Biochemist: The target is an ArsR family transcriptional regulator from Microbulbifer.

Target sequence: MEAIQLYKHLGEETRLRILLLIAAEDELCVCELTAATGESQPKISRHLGLLRQAGLLEDERRGKWVFYRIGRDVDAWAWEILATTLKSNPDCLAQDQKRLAAMGSRPKRMRHCSA

Starting binder: GAEEFRRVLNDGDPVELYRRLEEAQRRAEAQPPSPDPRIRRLHRKVANALRVGEATGDEAFGYRKFRRAASQITDPEVQAEAVAILQR

The predicted pose of the binder on its target:
């Protein structure tokens, strides 16, 4: 991935939050991201599509759910930027992570997301 | 069981536990990937945590990244493998 493409994604607030949330949590589905960010599902789905097309995210189907994680072929330098950003900006996701935690553990979250 | 998994995951020195992740990755790299996709996903969590620790120069933070990711594992077989990694 070219550097300018990464910084264009990071410069957009919703995509930044999506990337940092997934880097922090390892993997998340659309419903979890919608709840964490407080954004609409169509908006989150559109940004996930852009990030997947860029190779920054990849998805995995497990039954009826699709989980997103940082792409396995993401360059080391790009991964280092995400990890350093996450470590150095703990307040950036404070509300997002609070909303995610309010959904409960994965068994409860997944039942909620199935609705 | 699940209580042992939670205890092993949360109790102990995060720097020592990070070294356990390093050992697990070295062992995994010396062998073919597991045929079980659940075990492969567990090892991706290990690898990602180590990338974070290397990138930040902070092994405790790298371990805490693993801990957060693994805390959502409910499958007893995957939990048992995670315990084996951290106690070996």

Structural biologist: All structures and binding outcomes here are computed predictions, not measurements.

Biochemist: The first candidate changes binder Arg41 to Gln and Asn48 to Leu. What happens?

Structural biologist: Both sit in helix 3. Arg41 forms a salt bridge with target Glu60, while Asn48 hydrogen-bonds to target Asp26 and touches Trp79. The pair is predicted to destabilize the complex greatly. No reliable binding arrangement emerges, though leucine's inability to hydrogen-bond through its side chain may contribute. The starting design remains our reference, the best so far.

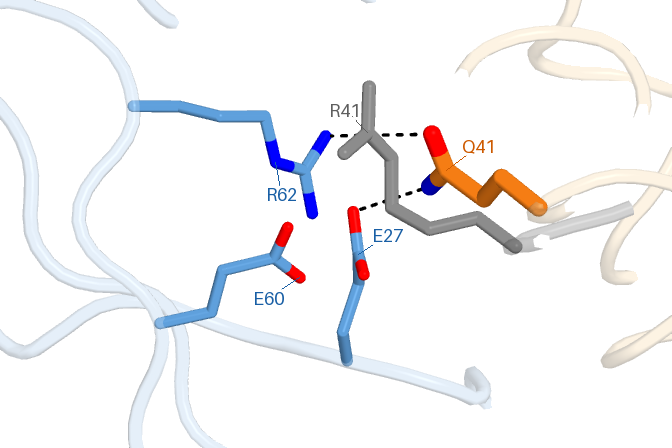
Binder Arg41 to Gln near target Glu27, Glu60 and Arg62, with the old side chain gray, the new one orange and target residues blue. In every panel, a dashed line is a polar contact in that particular model; the text goes by what most predictions agree on, which may be fewer bonds.

Biochemist: What about Arg51 to Lys with Arg68 to Lys?

Structural biologist: Binder Arg51, in helix 3, hydrogen-bonds to the target's Val74 backbone and lies against Trp79. Arg68, in helix 4, touches target Ala24 and Glu25. This candidate is inferior by the score, and its placement is uncertain. Both charges are preserved, so shape or hydrogen bonding presumably matters at one or both sites.

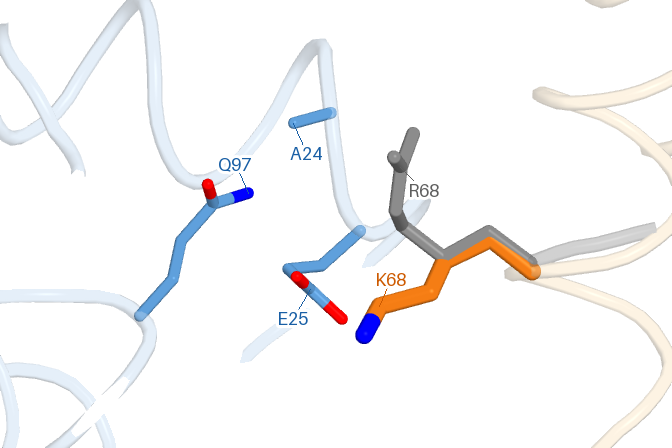
Binder Arg68 to Lys beside target Ala24, Glu25 and Gln97.

Biochemist: And Lys65 to Gln with Thr74 to Asp?

Structural biologist: Binder Lys65, in helix 4, pairs with target Asp26 and hydrogen-bonds to the Ala23 backbone. Thr74, in a loop, rests on target Pro107. The candidate is expected to be a stronger binder and becomes the reference. Gln65 only grazes the target and Asp74 still meets Pro107, so the contacts don't explain the gain.

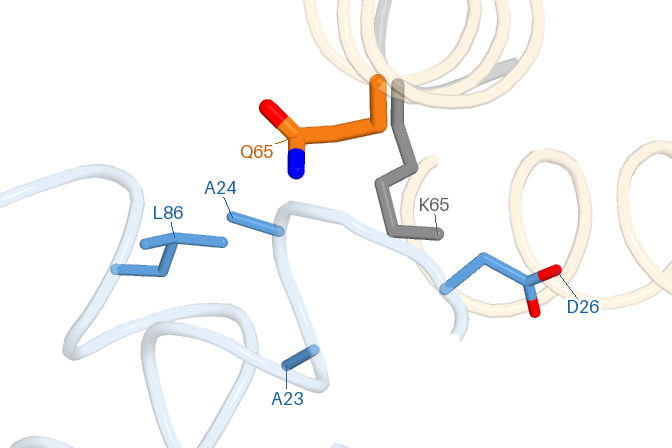
Binder Lys65 to Gln with target Ala23, Ala24, Asp26 and Leu86.

Biochemist: What does Phe61 to Tyr do alone?

Structural biologist: From binder helix 4, Phe61 leans on target Leu86 and Lys87. The mutation is predicted to destabilize the complex and is dropped. Tyrosine keeps only the Lys87 contact, perhaps because its hydroxyl shifts the ring away from the nonpolar leucine.

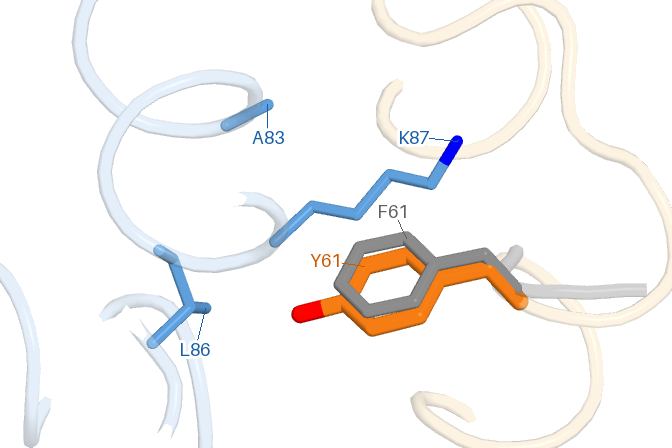
Binder Phe61 to Tyr beside target Ala83, Leu86 and Lys87.

Biochemist: How about Asp58 to Ala with Ala69 to Gln?

Structural biologist: Asp58, in a binder loop, forms a salt bridge with target Lys87. Ala69, in helix 4, skims target Ala24, Glu25 and Asp26. The result is far inferior by the score, with no dependable placement. Alanine cannot make that salt bridge and glutamine may crowd the target, but their effects can't be separated.

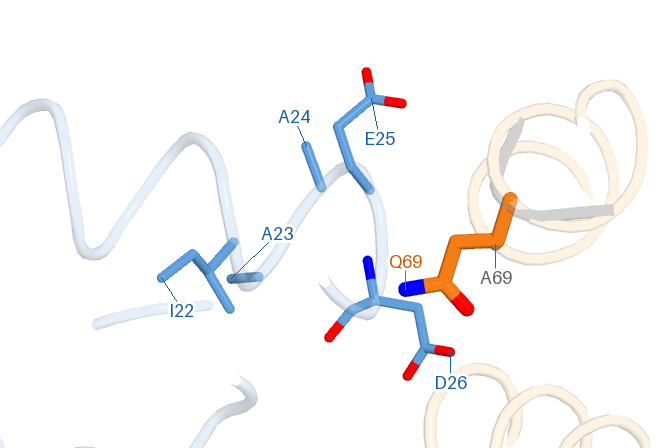
Binder Ala69 to Gln, overlaid on the earlier design's pose, near target Ile22 through Asp26.

Biochemist: Suppose we change Lys45 to Arg and Ala55 to Glu?

Structural biologist: In binder helix 3, Lys45 pairs with target Asp26 and Ala55 sits against target Glu80. A much weaker binder is expected, so the reference stands. The new contacts are uncertain, but a glutamate next to Glu80 could bring like charges together.

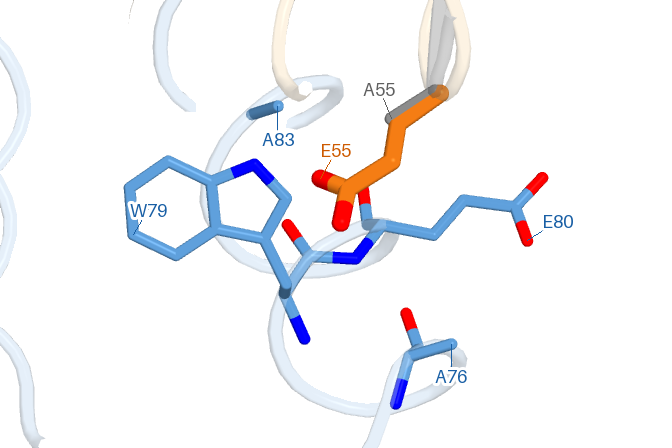
Binder Ala55 to Glu, overlaid on the earlier design's pose, near target Ala76, Trp79, Glu80 and Ala83.

Biochemist: And Asn48 to His by itself?

Structural biologist: Binder Asn48 hydrogen-bonds to target Asp26. Histidine is predicted to stabilize the complex and is carried forward. It hydrogen-bonds to the target's Ala23 backbone and nestles against Ala23, Asp26 and Trp79. Binder Arg51 and Ala55 gain contacts with that tryptophan too, although Arg41 loses its salt bridge. A ring that can both pack and hydrogen-bond seems to suit this partly polar site.

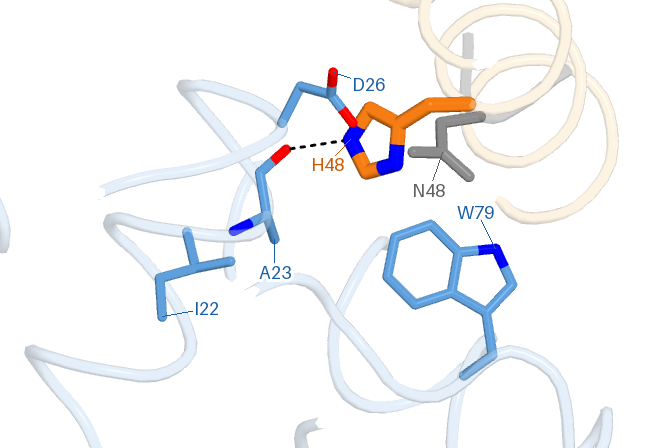
Binder Asn48 to His among target Ile22, Ala23, Asp26 and Trp79.

Biochemist: What follows from Lys45 to Ala with Arg68 to Met?

Structural biologist: Binder Lys45 has salt bridges to target Asp26 and Glu27, and Arg68 has one to target Glu25. By the score, this candidate is far inferior to the reference. Ala45 hardly reaches Asp26, and Met68 touches target Ala24 and Glu25 without pairing charges. Removing two positive charges from this acidic stretch is the likely cost.

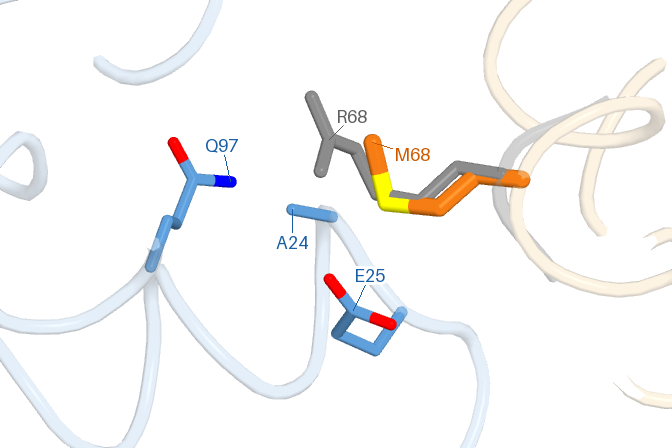
Binder Arg68 to Met beside target Ala24, Glu25 and Gln97.

Biochemist: How does Arg44 to Tyr fare with Arg51 to Lys?

Structural biologist: Binder Arg44, in helix 3, pairs with target Glu60, close to the target's like-charged Arg62 and Arg69. Binder Arg51 contacts target Trp79 and the Gly71 backbone. The mutations are predicted to destabilize the complex severely. Tyr44 touches Arg69 but makes no salt bridge, while Lys51 keeps Trp79 and loses the Gly71 hydrogen bond. The missing charge at 44 is a plausible cause, though it isn't isolated.

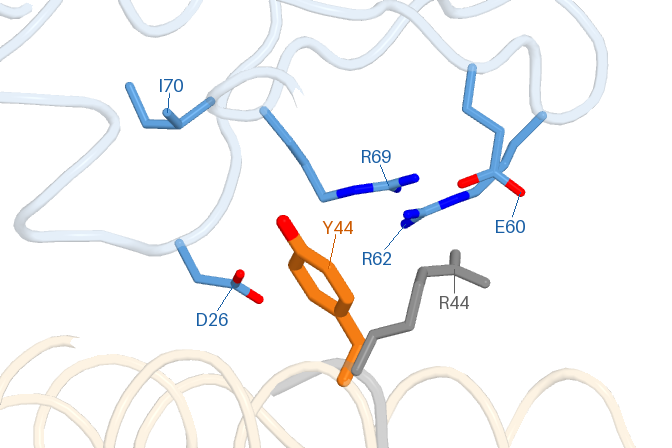
Binder Arg44 to Tyr with target Asp26, Glu60, Arg62 and Arg69.

Biochemist: What about Val52 to Leu, Thr56 to Val and Glu59 to Pro?

Structural biologist: In binder helix 3, Val52 touches target Trp79, and Thr56 touches target Ala83 and Lys87. Glu59, in helix 4, has no lasting contact. The trio is superior by the score and gives the new reference. Leu52 now reaches Ala83 as well, Val56 keeps threonine's partners, and Pro59 stays off the interface. Better nonpolar packing along the target helix may help, as may a stiffer binder backbone.

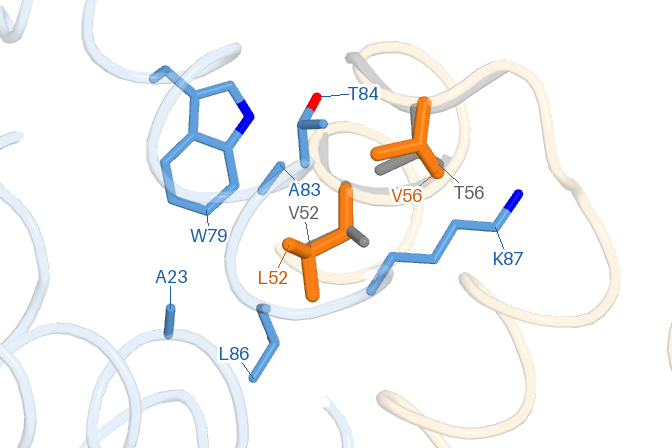
Binder Val52 to Leu and Thr56 to Val near target Trp79, Ala83, Thr84 and Lys87.

Biochemist: And Arg44 to Leu, Ala55 to Val and Arg68 to His?

Structural biologist: Binder Arg44 and Arg68 pair with target Glu60 and Glu25 respectively, and Ala55 touches target Glu80. This is expected to be a weaker binder and isn't kept. Leu44 rests on target Arg69, Val55 adds target Trp79, and His68 hydrogen-bonds to Glu25. Losing both arginines' salt bridges probably outweighs those contacts, even though binder Arg41 regains Glu60.

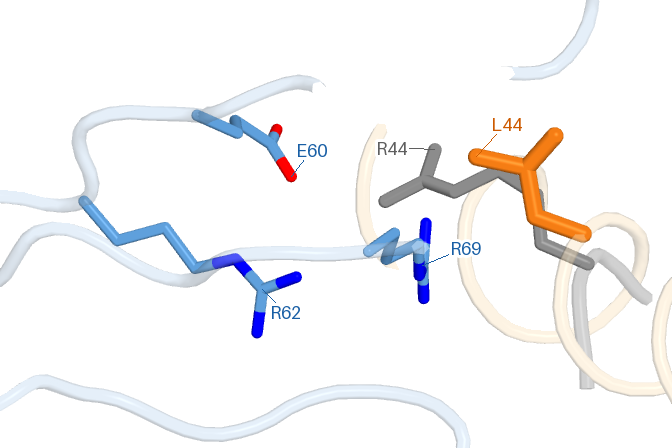
Binder Arg44 to Leu near target Glu60, Arg62 and Arg69.

Biochemist: What happens with His48 to Phe and Arg51 to Asn?

Structural biologist: Both binder residues lie against target Trp79, and His48 hydrogen-bonds to the target's Ala23 backbone. The prediction is a greatly destabilized complex. Phe48 keeps histidine's packing but cannot make that bond, while Asn51 retains the Trp79 contacts. This suggests a ring alone is insufficient at 48, although the lost charge at 51 may also count.

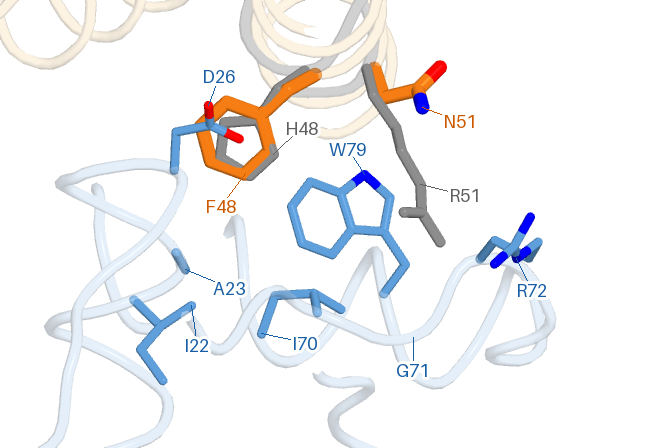
Binder His48 to Phe and Arg51 to Asn with target Ala23, Asp26, Gly71 and Trp79.

Biochemist: How about Glu16 to Arg with Arg64 to Ala?

Structural biologist: They lie in binder helices 2 and 4, and neither consistently touches the target. The candidate is superior by the score and becomes the reference. The new residues make no steady contact either, but others shift. Binder Arg44 switches from target Glu60 to Asp26, which binder Lys45 releases. Binder Val56 gains target Thr84, and Arg68 hydrogen-bonds to the target's Ala24 backbone. The benefit appears indirect.

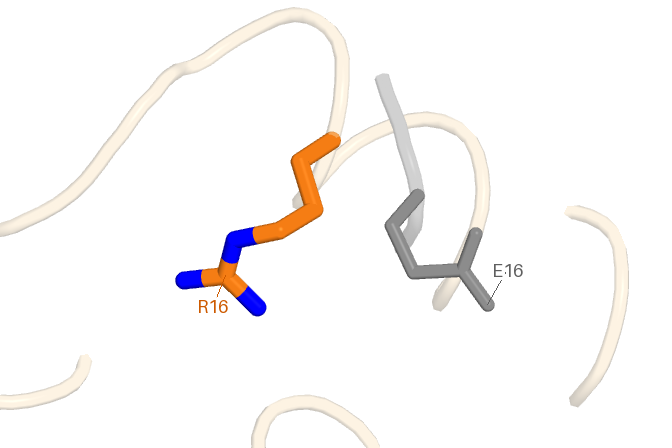
Binder Glu16 to Arg, with no target residue near enough to draw.

Biochemist: What do Arg51 to Gln, Phe61 to Leu and Gln72 to Ser do together?

Structural biologist: Binder Arg51 meets target Trp79, Phe61 meets target Leu86 and Lys87, and Gln72, in helix 4, meets target Ala101. The expectation is a much weaker binder. Gln51 loses a backbone hydrogen bond to Trp79, Leu61 loses Leu86, and Ser72 touches target Arg106 instead. A looser fit along the target helix may be responsible.

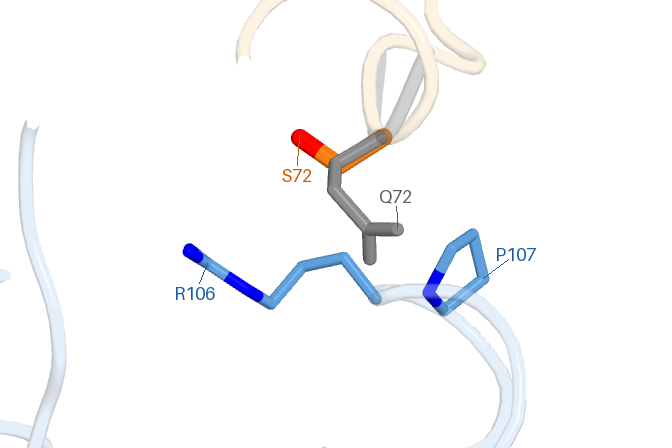
Binder Gln72 to Ser, with the old binder overlaid on the new pose, near target Arg106 and Pro107.

Biochemist: And Phe61 to Tyr on the current reference?

Structural biologist: Binder Phe61 still rests on target Leu86 and Lys87. This time the candidate is about level by the score, and phenylalanine stays. Tyrosine again loses Leu86, and binder Val56 loses target Thr84. The cost seems to depend on the surrounding sequence, in a way the contacts don't explain.

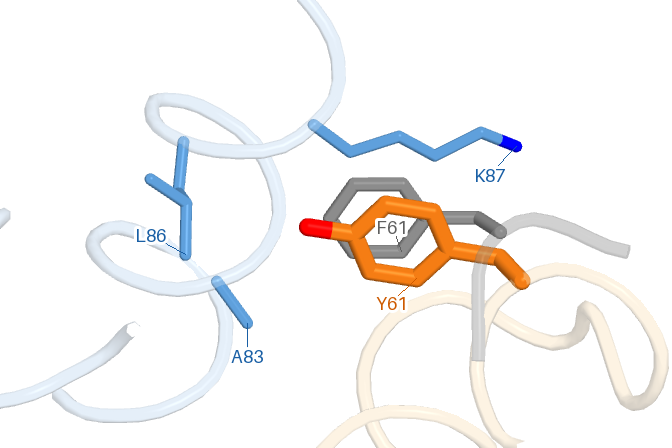
Binder Phe61 to Tyr with target Ala83, Leu86 and Lys87.

Biochemist: What about His48 to Asn, Gln72 to Ser and Asp74 to Thr?

Structural biologist: Binder His48 contacts target Ala23, Asp26 and Trp79, Gln72 touches target Ala101, and Asp74 hydrogen-bonds to target Ser105. These mutations are predicted to destabilize the complex. Asn48 keeps the Ala23 hydrogen bond but loses Trp79. Ser72 gains a backbone bond with target Arg106, while Thr74 touches Ser105 without bonding. The lost ring at 48 may matter, consistent with histidine's earlier gain.

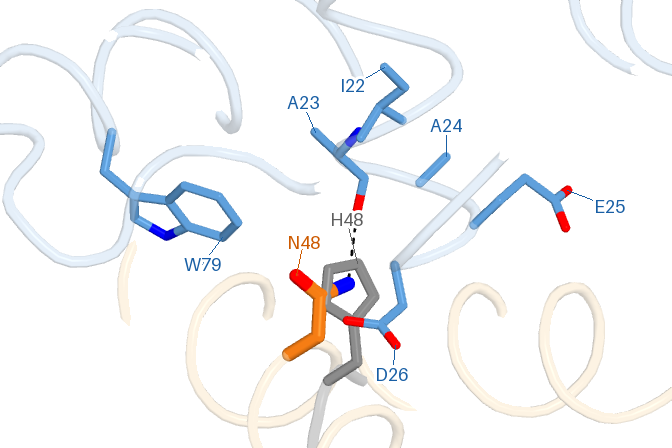
Binder His48 to Asn near target Ala23, Asp26 and Trp79.

Biochemist: Suppose we change Ala55 to Pro and Arg68 to Tyr?

Structural biologist: Binder Ala55 touches target Trp79 and Glu80, while Arg68 pairs with target Glu25 and bonds to the Ala24 backbone. The candidate comes out far inferior by the score. Pro55 keeps only Glu80, and Tyr68 offers Glu25 a hydrogen bond in place of the salt bridge. Proline may distort helix 3, adding to the loss of charge.

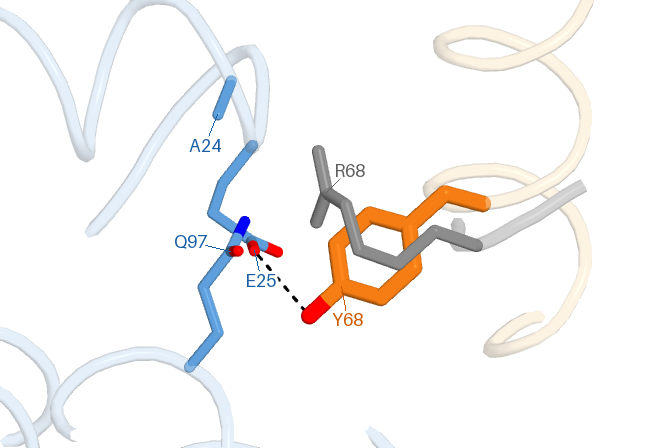
Binder Arg68 to Tyr beside target Ala24, Glu25 and Gln97.

Biochemist: And Arg51 to Lys with Phe61 to Trp?

Structural biologist: Binder Arg51 lies on target Trp79 and hydrogen-bonds to it through its backbone, while Phe61 covers target Leu86 and Lys87. A stronger binder is expected, and both mutations are kept. Those contacts all persist, though binder Leu52 loses target Ala83. Tryptophan's larger ring may cover the patch more fully, but neither mutation is tested alone.

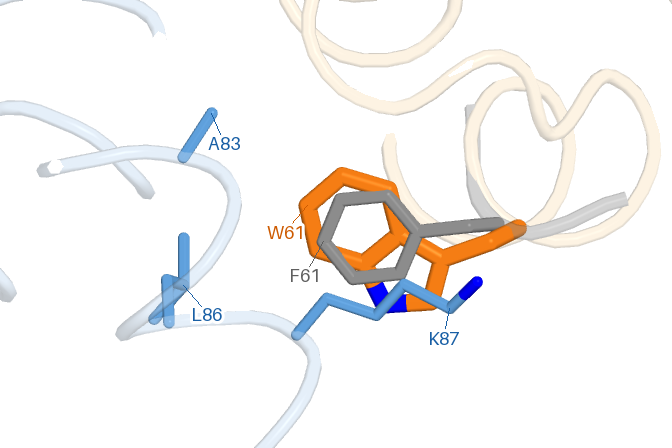
Binder Phe61 to Trp beside target Ala83, Leu86 and Lys87.

Biochemist: Which design is best overall?

Structural biologist: That last candidate, which is far superior to the start by the score and has a confidently predicted interface. It carries Arg16, His48, Lys51, Leu52, Val56, Pro59, Trp61, Ala64, Gln65 and Asp74.

Final binder: GAEEFRRVLNDGDPVRLYRRLEEAQRRAEAQPPSPDPRIRRLHRKVAHALKLGEAVGDPAWGYAQFRRAASQIDDPEVQAEAVAILQR

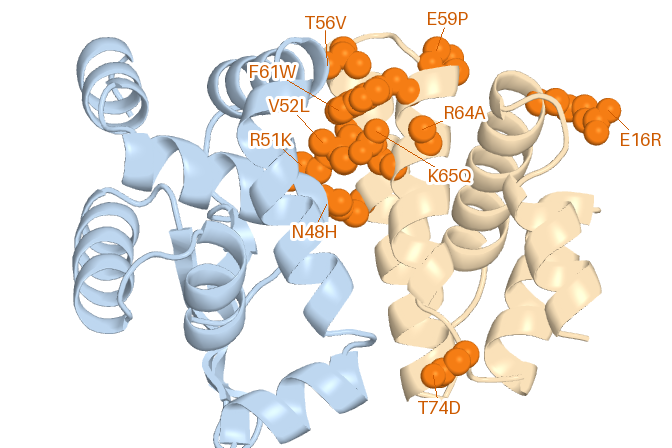
The whole final complex, with the target pale blue, the binder pale orange and side chains that differ from the start as orange spheres.

Biochemist: So what does this target want from a binder?

Structural biologist: The predictions favor close packing on the target helix from Trp79 to Lys87. The binder supplies nonpolar Leu52 and Val56, a small Ala55, lysine or arginine at 51, and a large aromatic at 61 that reaches target Leu86, with Asp58 pairing with target Lys87. At the target's acidic Glu25 and Asp26, they favor binder arginines at 68 and 44. Between these patches, binder His48 has the clearest individual support, combining ring packing with a hydrogen bond to the target backbone.

They disfavor removing those charged partners, putting a purely nonpolar residue at 48, replacing Ala55 with glutamate, valine or proline, and shrinking 61, where tyrosine also brings no gain. Most of these warnings come from combined mutations, so the blame on any one position remains an inference.